# Design review: a minibinder for a stress-response A/B barrel protein

The binder covers a surface of helices and neighbouring strand on a stress-response A/B barrel domain-containing protein from Nyssaceae. Hydrophobic side chains lie there among acidic and basic ones.

Target sequence: MGKFRSITLIKLKEGDREEECVRMLEEQAKAKGLVIKSIEIEIGEDKITPEPLRHGFTHILMITFHTKEDFVAYRCDPKNAKFPSALSKSIEDLLIFNYEAVEL

Starting binder, 75 residues: GDDDEELDELIAELERMRREKLGQMVAFIAAFRQARDNGDPPETRQALFLAFEEAADMYFEAEYLLDEAKKKKKQ

A model of the two together, with the target as the first chain:
């Protein structure tokens, strides 16, 4: 059975606030990874792709679950449901994409 | 049978819920983008973002339960 992956592309504002927001995301992901053993969390910044080709999106948050059920449980748990409020002020747009991975 | 009718009613309700939450997701993200483009206060954008996130959580739950109900109907 393939894994279930949840991708969020994030358009963050530039500046010192951006660096703090990324750090907060990384700290939250590490804490959640320690509590929720069935998931893997990755965050990255696209430093290579020209802005028009990435449509202004700057960061990716990718969470890998064993199953779609685990994804739904994660989203619906109040402890996991929201970005910190400081981060939400820095987010200018999102694109979400969720899928069951096909293993080739 | 009666179980099939109850399952059909559950599926219909879940489809209604999924449709409702999808509409809310679309409306809130559109309003969020509009608030961004208009230069609205950060607090306004934050509230719209959080409303989008809540509607999204409910949409994904409804979608999952609907998929499970449809699988059960085909057993």
């Amino acid at each position: 059975m393939g894994k279930f992956r949840s991708i969020t592309l994030i358009k963050l504002k530039e500046g010192d606030r951006e660096e703090e927001c990324v750090r907060m995301l990384e700290e939250q992901a590490k804490a959640k990874g320690l509590v929720i053993k069935s998931i893997e969390i990755e965050i990255g910044e696209d430093k290579i792709t020209p802005e028009p080709l990435r449509h202004g999106f700057t960061h990716i948050l990718m969470i890998t679950f064993h199953t779609k059920e685990d994804f739904v449980a994660y989203r619906c748990d109040p402890k996991n449901a929201k970005f910190p409020s400081a981060l939400s002020k820095s987010i200018e747009d999102l694109l979400i994409f969720n899928y069951e991975a096909v293993e080739l | 049978g009666d179980d099939d009718e109850e399952l059909d009613e559950l599926i219909a309700e879940l489809e209604r819920m999924r449709r409702e939450k999808l509409g809310q997701m679309v409306a809130f993200i559109a309003a969020f983008r509009q608030a961004r483009d208009n230069g609205d206060p950060p607090e306004t954008r934050q509230a719209l973002f959080l409303a989008f996130e809540e509607a999204a959580d409910m949409y994904f739950e409804a979608e999952y339960l609907l998929d499970e109900a449809k699988k059960k109907k085909k057993q």

At the start, the binder's first helix brings F32, R33 and R36 to the target's acidic strand residues E92 and D93. Its second helix sets F49 among target F83, S88, I91 and L94, and F60 against target F71 and R75.

All structures and effects on binding here are computed, so they are presumably fair estimates but not measurements. Each variant edits the running best, initially the starting binder.

## Q to L at position 46, E to Q at position 63

This variant is inferior by the score and is dropped. On the second helix, L46 keeps the contact with target S85 but loses K89. Neutral Q63 only grazes target K68, where glutamate forms a salt bridge. Binder D67 takes over that pairing, apparently without making up for the losses.

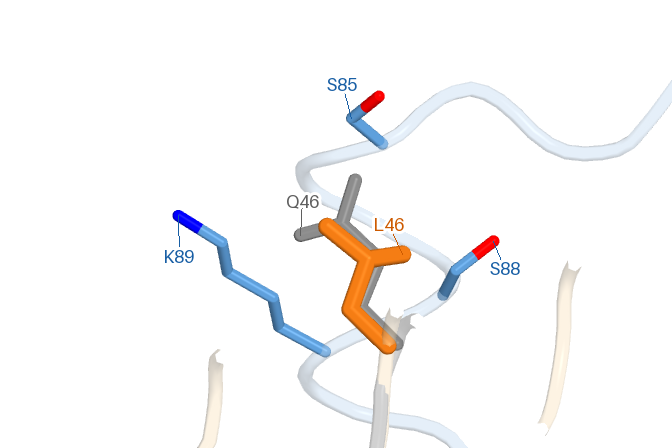
Q to L at position 46, with the old side chain gray, the new one orange, and target S85, S88 and K89 blue. Throughout, dashed lines are the polar contacts of just the one model drawn; the description keeps to bonds found in a majority of the models.

## R to Q at position 45, E to Q at position 53

The pair is inferior by the score, so the starting binder stays. Beforehand, binder R45 sits near the like charge of target K13, and E53 only brushes target R75, F83 and L94. The variant cannot be placed reliably on the target, so contacts do not explain the result.

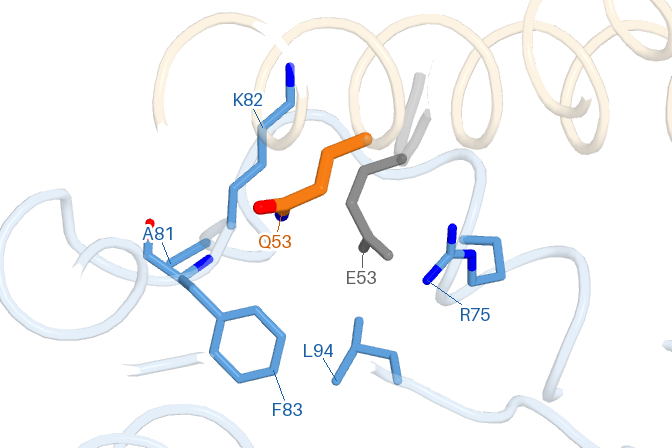
E to Q at position 53, with target R75, F83 and L94.

## D to N at position 57, Y to L at position 64

Superior by the score, this variant becomes the running best. Binder N57 trades aspartate's salt bridge with target R75 for hydrogen bonds to that residue's side chain and backbone. Further along the second helix, L64 keeps tyrosine's contacts with target E69 and V72 and adds K68, which also pairs with binder D67. The amide's ability to both donate and accept hydrogen bonds may help, as may leucine's fit.

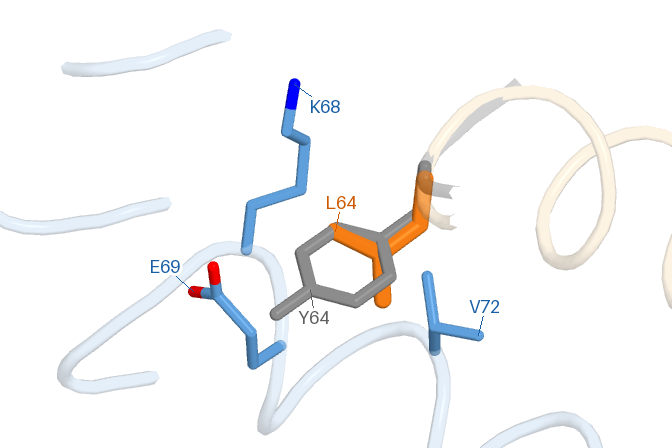
Y to L at position 64, with target K68, E69 and V72.

## F to Y at position 60, E to L at position 61

The result is inferior by the score, and neither edit is kept. Binder Y60 still lies against target F71 and R75, exchanging contact with I96 for a hydrogen bond to N98. Binder L61 holds target V72 but loses C76. Either edit could carry the cost.

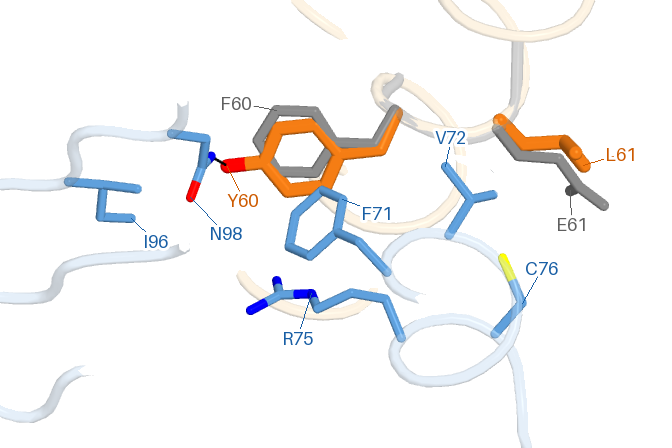
F to Y at position 60 and E to L at position 61, with target F71, V72, R75, C76, I96 and N98.

## F to W at position 32, E to Q at position 68

This variant is superior by the score, and both edits carry forward. On the first helix, W32 rests on target I91 and D93, where phenylalanine meets E92. Binder Q68 removes a negative charge near target E69. A broader ring and less repulsion are both plausible gains, although binder F49 loses target I91 and binder F60 loses target I96.

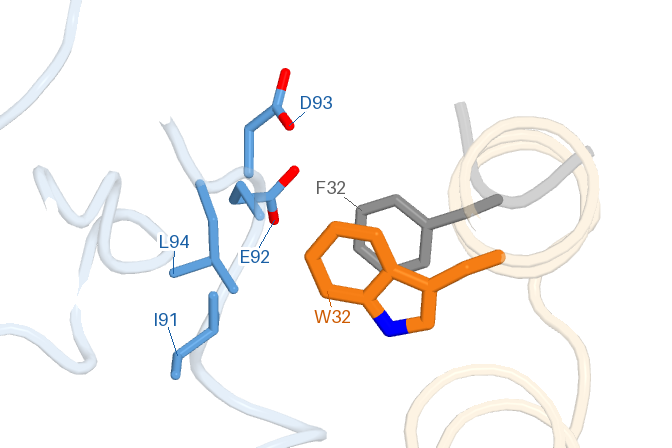
F to W at position 32, with target I91, E92, D93 and L94.

## A to G at position 56, L to A at position 64

By the score, this pair is inferior and is set aside. Binder position 56 scarcely reaches target R75 with either residue, while A64 keeps target V72 but loses K68 and E69. Reduced packing is a likely cost, and glycine may also destabilize the helix.

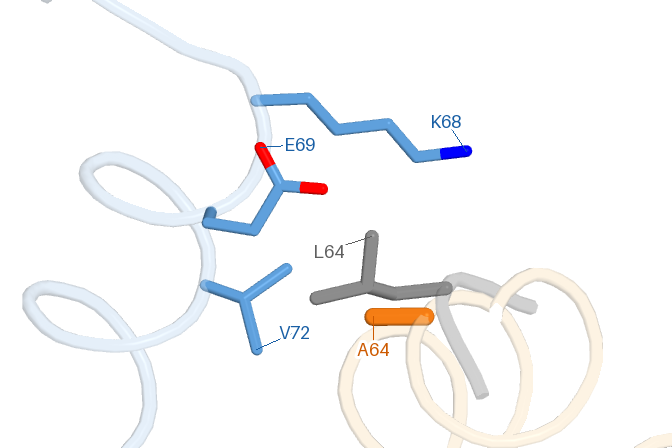
L to A at position 64, with target K68, E69 and V72.

## F to V at position 49, F to R at position 60

The variant is far inferior by the score and is discarded. In the running best, F49 meets target F83 and L94, and F60 meets target F71 and R75. No dependable arrangement emerges for the variant. Valine may be too short, and arginine may be repelled by target R75, but both ideas rest on chemistry alone.

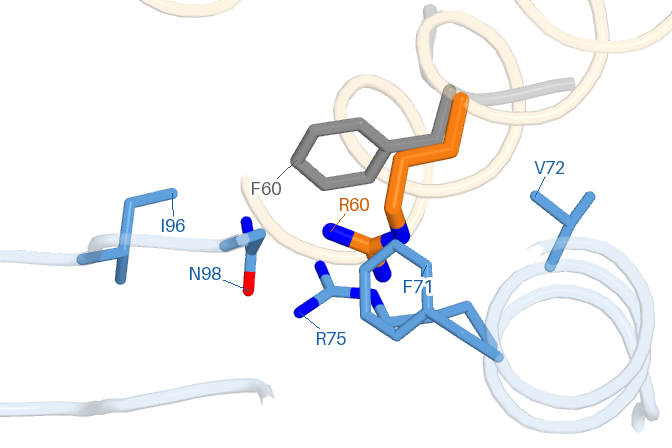
F to R at position 60, laid onto the earlier design's pose, with target F71, V72 and R75.

## W to N at position 32, Q to W at position 46

These edits are far inferior by the score and are not kept. Binder N32 makes no lasting contact in place of tryptophan's with target I91 and D93. Nearby, binder R33 loses its salt bridge to target D93, and R36 releases target E92. Binder W46 lies against target F83, S85 and S88 but lacks glutamine's hydrogen bonds. The ring at position 32 may help seat the neighbouring arginines.

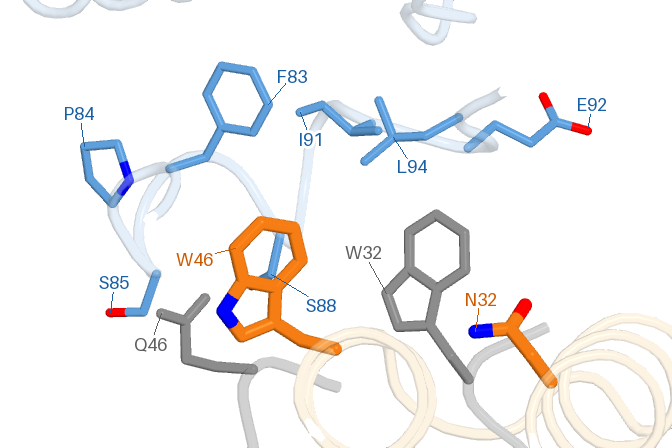
Q to W at position 46 and W to N at position 32, with target F83, S85, S88, I91 and E92.

## F to L at position 49, L to I at position 64

Inferior by the score, this variant leaves the running best unchanged. Binder L49 keeps target F83 but exchanges hydrophobic L94 for polar S88, probably a poorer match. Binder I64 touches the same residues as leucine, though its branching near the backbone is less suited to a helix, and binder E61 loses target V72.

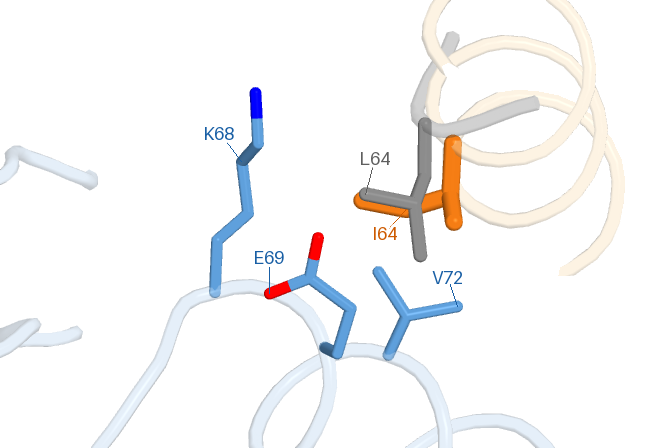
L to I at position 64, with target K68, E69 and V72.

## E to W at position 53, F to Y at position 60

This pair is superior by the score and joins the running best. Binder W53 gives up glutamate's salt bridge with target R75 and spreads across R75, F83, P84 and L87, a largely hydrophobic patch suited to a broad ring. Binder Y60 keeps target F71 and R75 and adds a hydrogen bond to N98. Binder F49 shifts from target F83 to P84.

Since the same tyrosine appears in an earlier, inferior variant, tryptophan is a plausible source of the gain, but neither edit is tested alone.

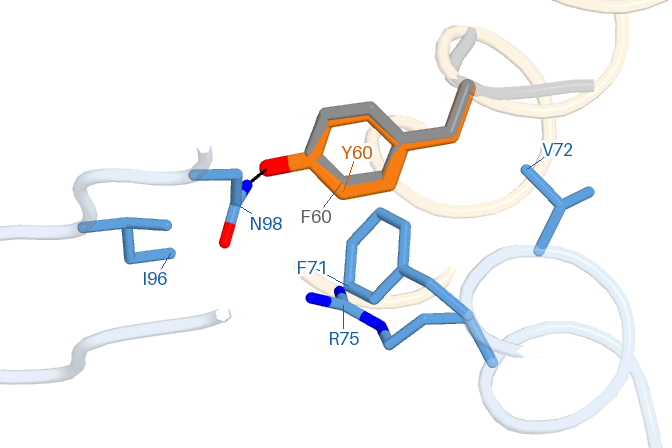
F to Y at position 60, with target F71, R75 and N98.

## W to Y at position 32, N to E at position 57

The outcome is far inferior by the score, and both edits are dropped. In the running best, W32 spans target I91 through L94, whereas Y32 offers only a hydrogen bond to the backbone of target S88. Binder E57 touches target C76 and loses asparagine's bonds to R75, forming no salt bridge despite its complementary charge.

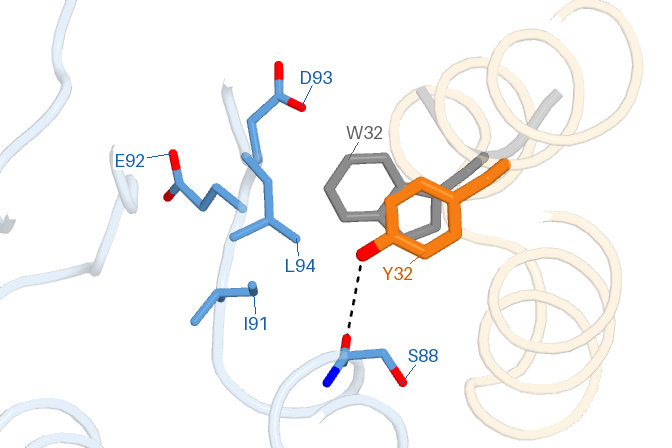
W to Y at position 32, with target S88 and I91 through L94.

## F to L at position 49, L to F at position 64

By the score this variant is far inferior, so the running best stands. Binder F49 nestles among target P84, L87, S88, I91 and L94, while leucine reaches only F83 and S88. Binder F64 loses target K68, and binder L50 and W53 both leave target P84. New hydrogen bonds to the backbone of target A81 seem not to compensate.

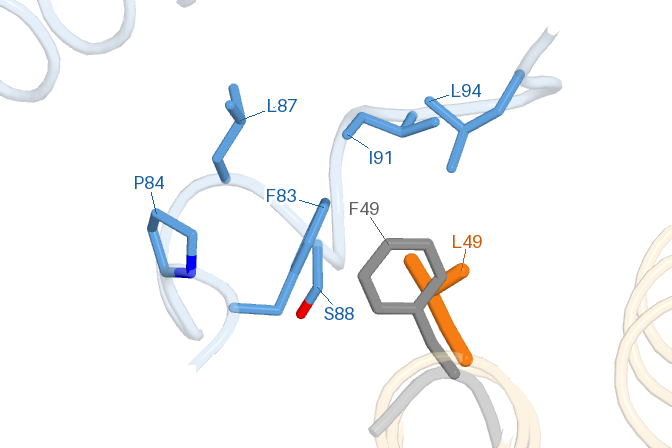
F to L at position 49, with target F83, P84, L87, S88, I91 and L94.

## R to S at position 36, Y to G at position 60

This combination is far inferior by the score and goes no further. Binder S36 loses arginine's salt bridge with target D93 and its packing and backbone hydrogen bond with E92. Binder G60 merely skims target V72, giving up F71, R75 and N98. Each helix loses a likely anchor.

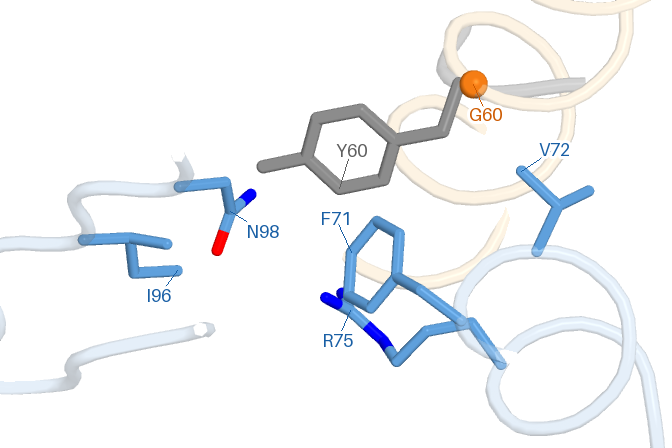
Y to G at position 60, with target F71, V72, R75 and N98.

## W to L at position 32, F to M at position 52

The variant is inferior by the score and is not adopted. Neither new side chain holds a consistent contact, whereas binder W32 covers target I91 through L94 and F52 meets target I96. Binder R33 and R36 also lose their salt bridges to target D93. Aromatic rings may reach this strand better than the aliphatic replacements.

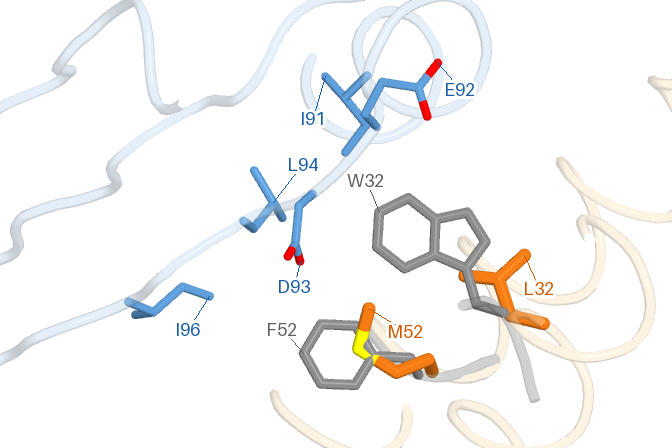
W to L at position 32 and F to M at position 52, with target I91 through L94 and I96.

## N to W at position 57, Y to L at position 60

Far inferior by the score, this pair is discarded. Binder W57 touches target Y74, R75, N80 and A81 but forfeits the hydrogen bonds to R75. Binder L60 retains only target R75. The binder shifts, and its F49 leaves target P84 and L87, suggesting that the new packing comes at the expense of the overall fit.

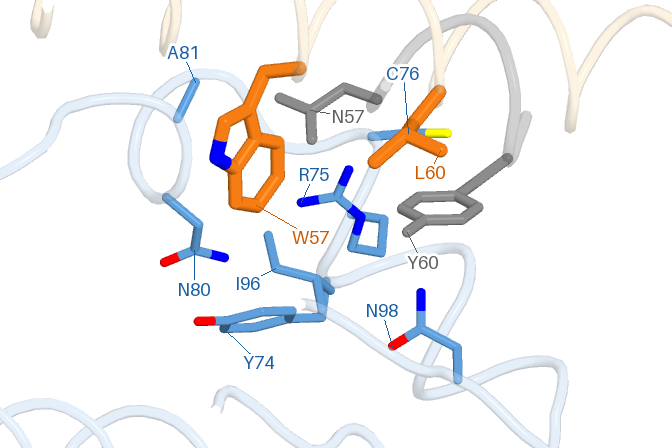
N to W at position 57 and Y to L at position 60, with target Y74, R75, N80, A81 and N98.

## R to L at position 45, F to P at position 49

These edits prove far inferior by the score and are dropped. Binder position 45 makes only glancing contact either way. Binder P49 just grazes target S88, abandoning phenylalanine's hydrophobic partners, and W53 loses target L87. Proline lacks a backbone amide hydrogen, so it may also distort the second helix.

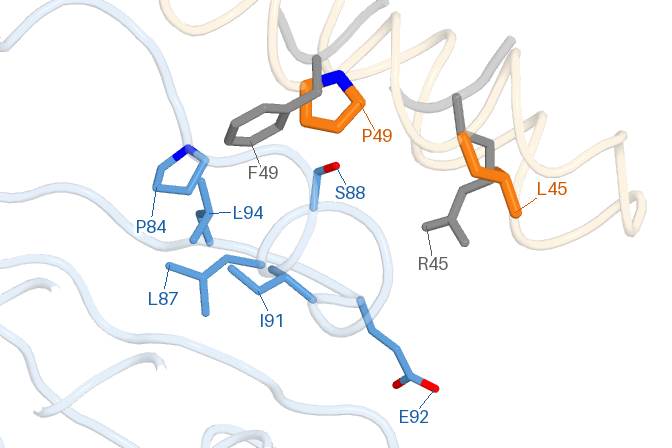
F to P at position 49 and R to L at position 45, with target P84, L87, S88, I91, E92 and L94.

## R to Y at position 33, Y to P at position 60

The variant is far inferior by the score, and the running best remains. Binder Y33 touches and hydrogen bonds to target D93, but the salt bridges from binder positions 33 and 36 both disappear. Binder P60 keeps target F71 while losing R75 and N98. Lost charge pairing, lost packing and helix strain could all contribute.

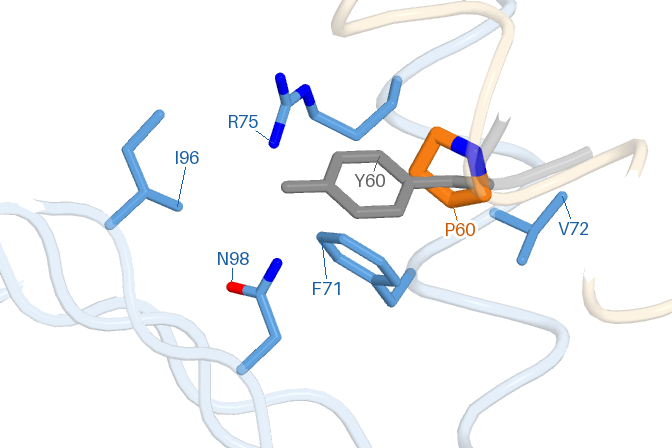
Y to P at position 60, with target F71, R75 and N98.

## The overall best design

Final sequence: GDDDEELDELIAELERMRREKLGQMVAFIAAWRQARDNGDPPETRQALFLAFWEAANMYYEAELLLDQAKKKKKQ

This design is far superior to the start by the score, and its interface is predicted with confidence. It carries F to W at position 32, E to W at position 53, D to N at position 57, F to Y at position 60, Y to L at position 64 and E to Q at position 68.

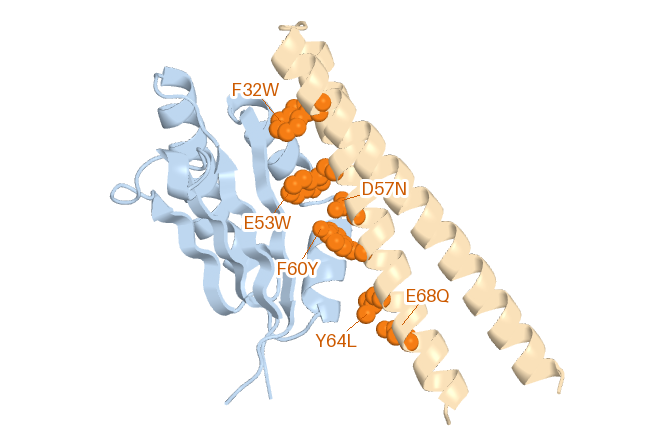
The final complex, with the target pale blue, the binder pale orange and side chains that differ from the start as orange spheres.

## What this target wants from a binder

Because the edits come in pairs, preferences at single positions are inferences. On the first helix, the predictions favor tryptophan at position 32 across target I91 through L94, with arginines at 33 and 36 to meet the acidic strand.

On the second helix, they favor phenylalanine at 49 and tryptophan at 53 over the hydrophobic patch around target P84 and L87, and an aromatic ring at 60 against target F71 and R75. Amides suit the polar sites, with binder Q46 bonding to target S85 and S88, and N57 to target R75. Leucine at 64 fits against target K68, E69 and V72, and neutral glutamine at binder position 68 avoids a like charge near target E69.

The predictions disfavor smaller side chains at 32 and 49, loss of the ring at 60, glutamate or tryptophan at 57, and glycine or proline within the second helix.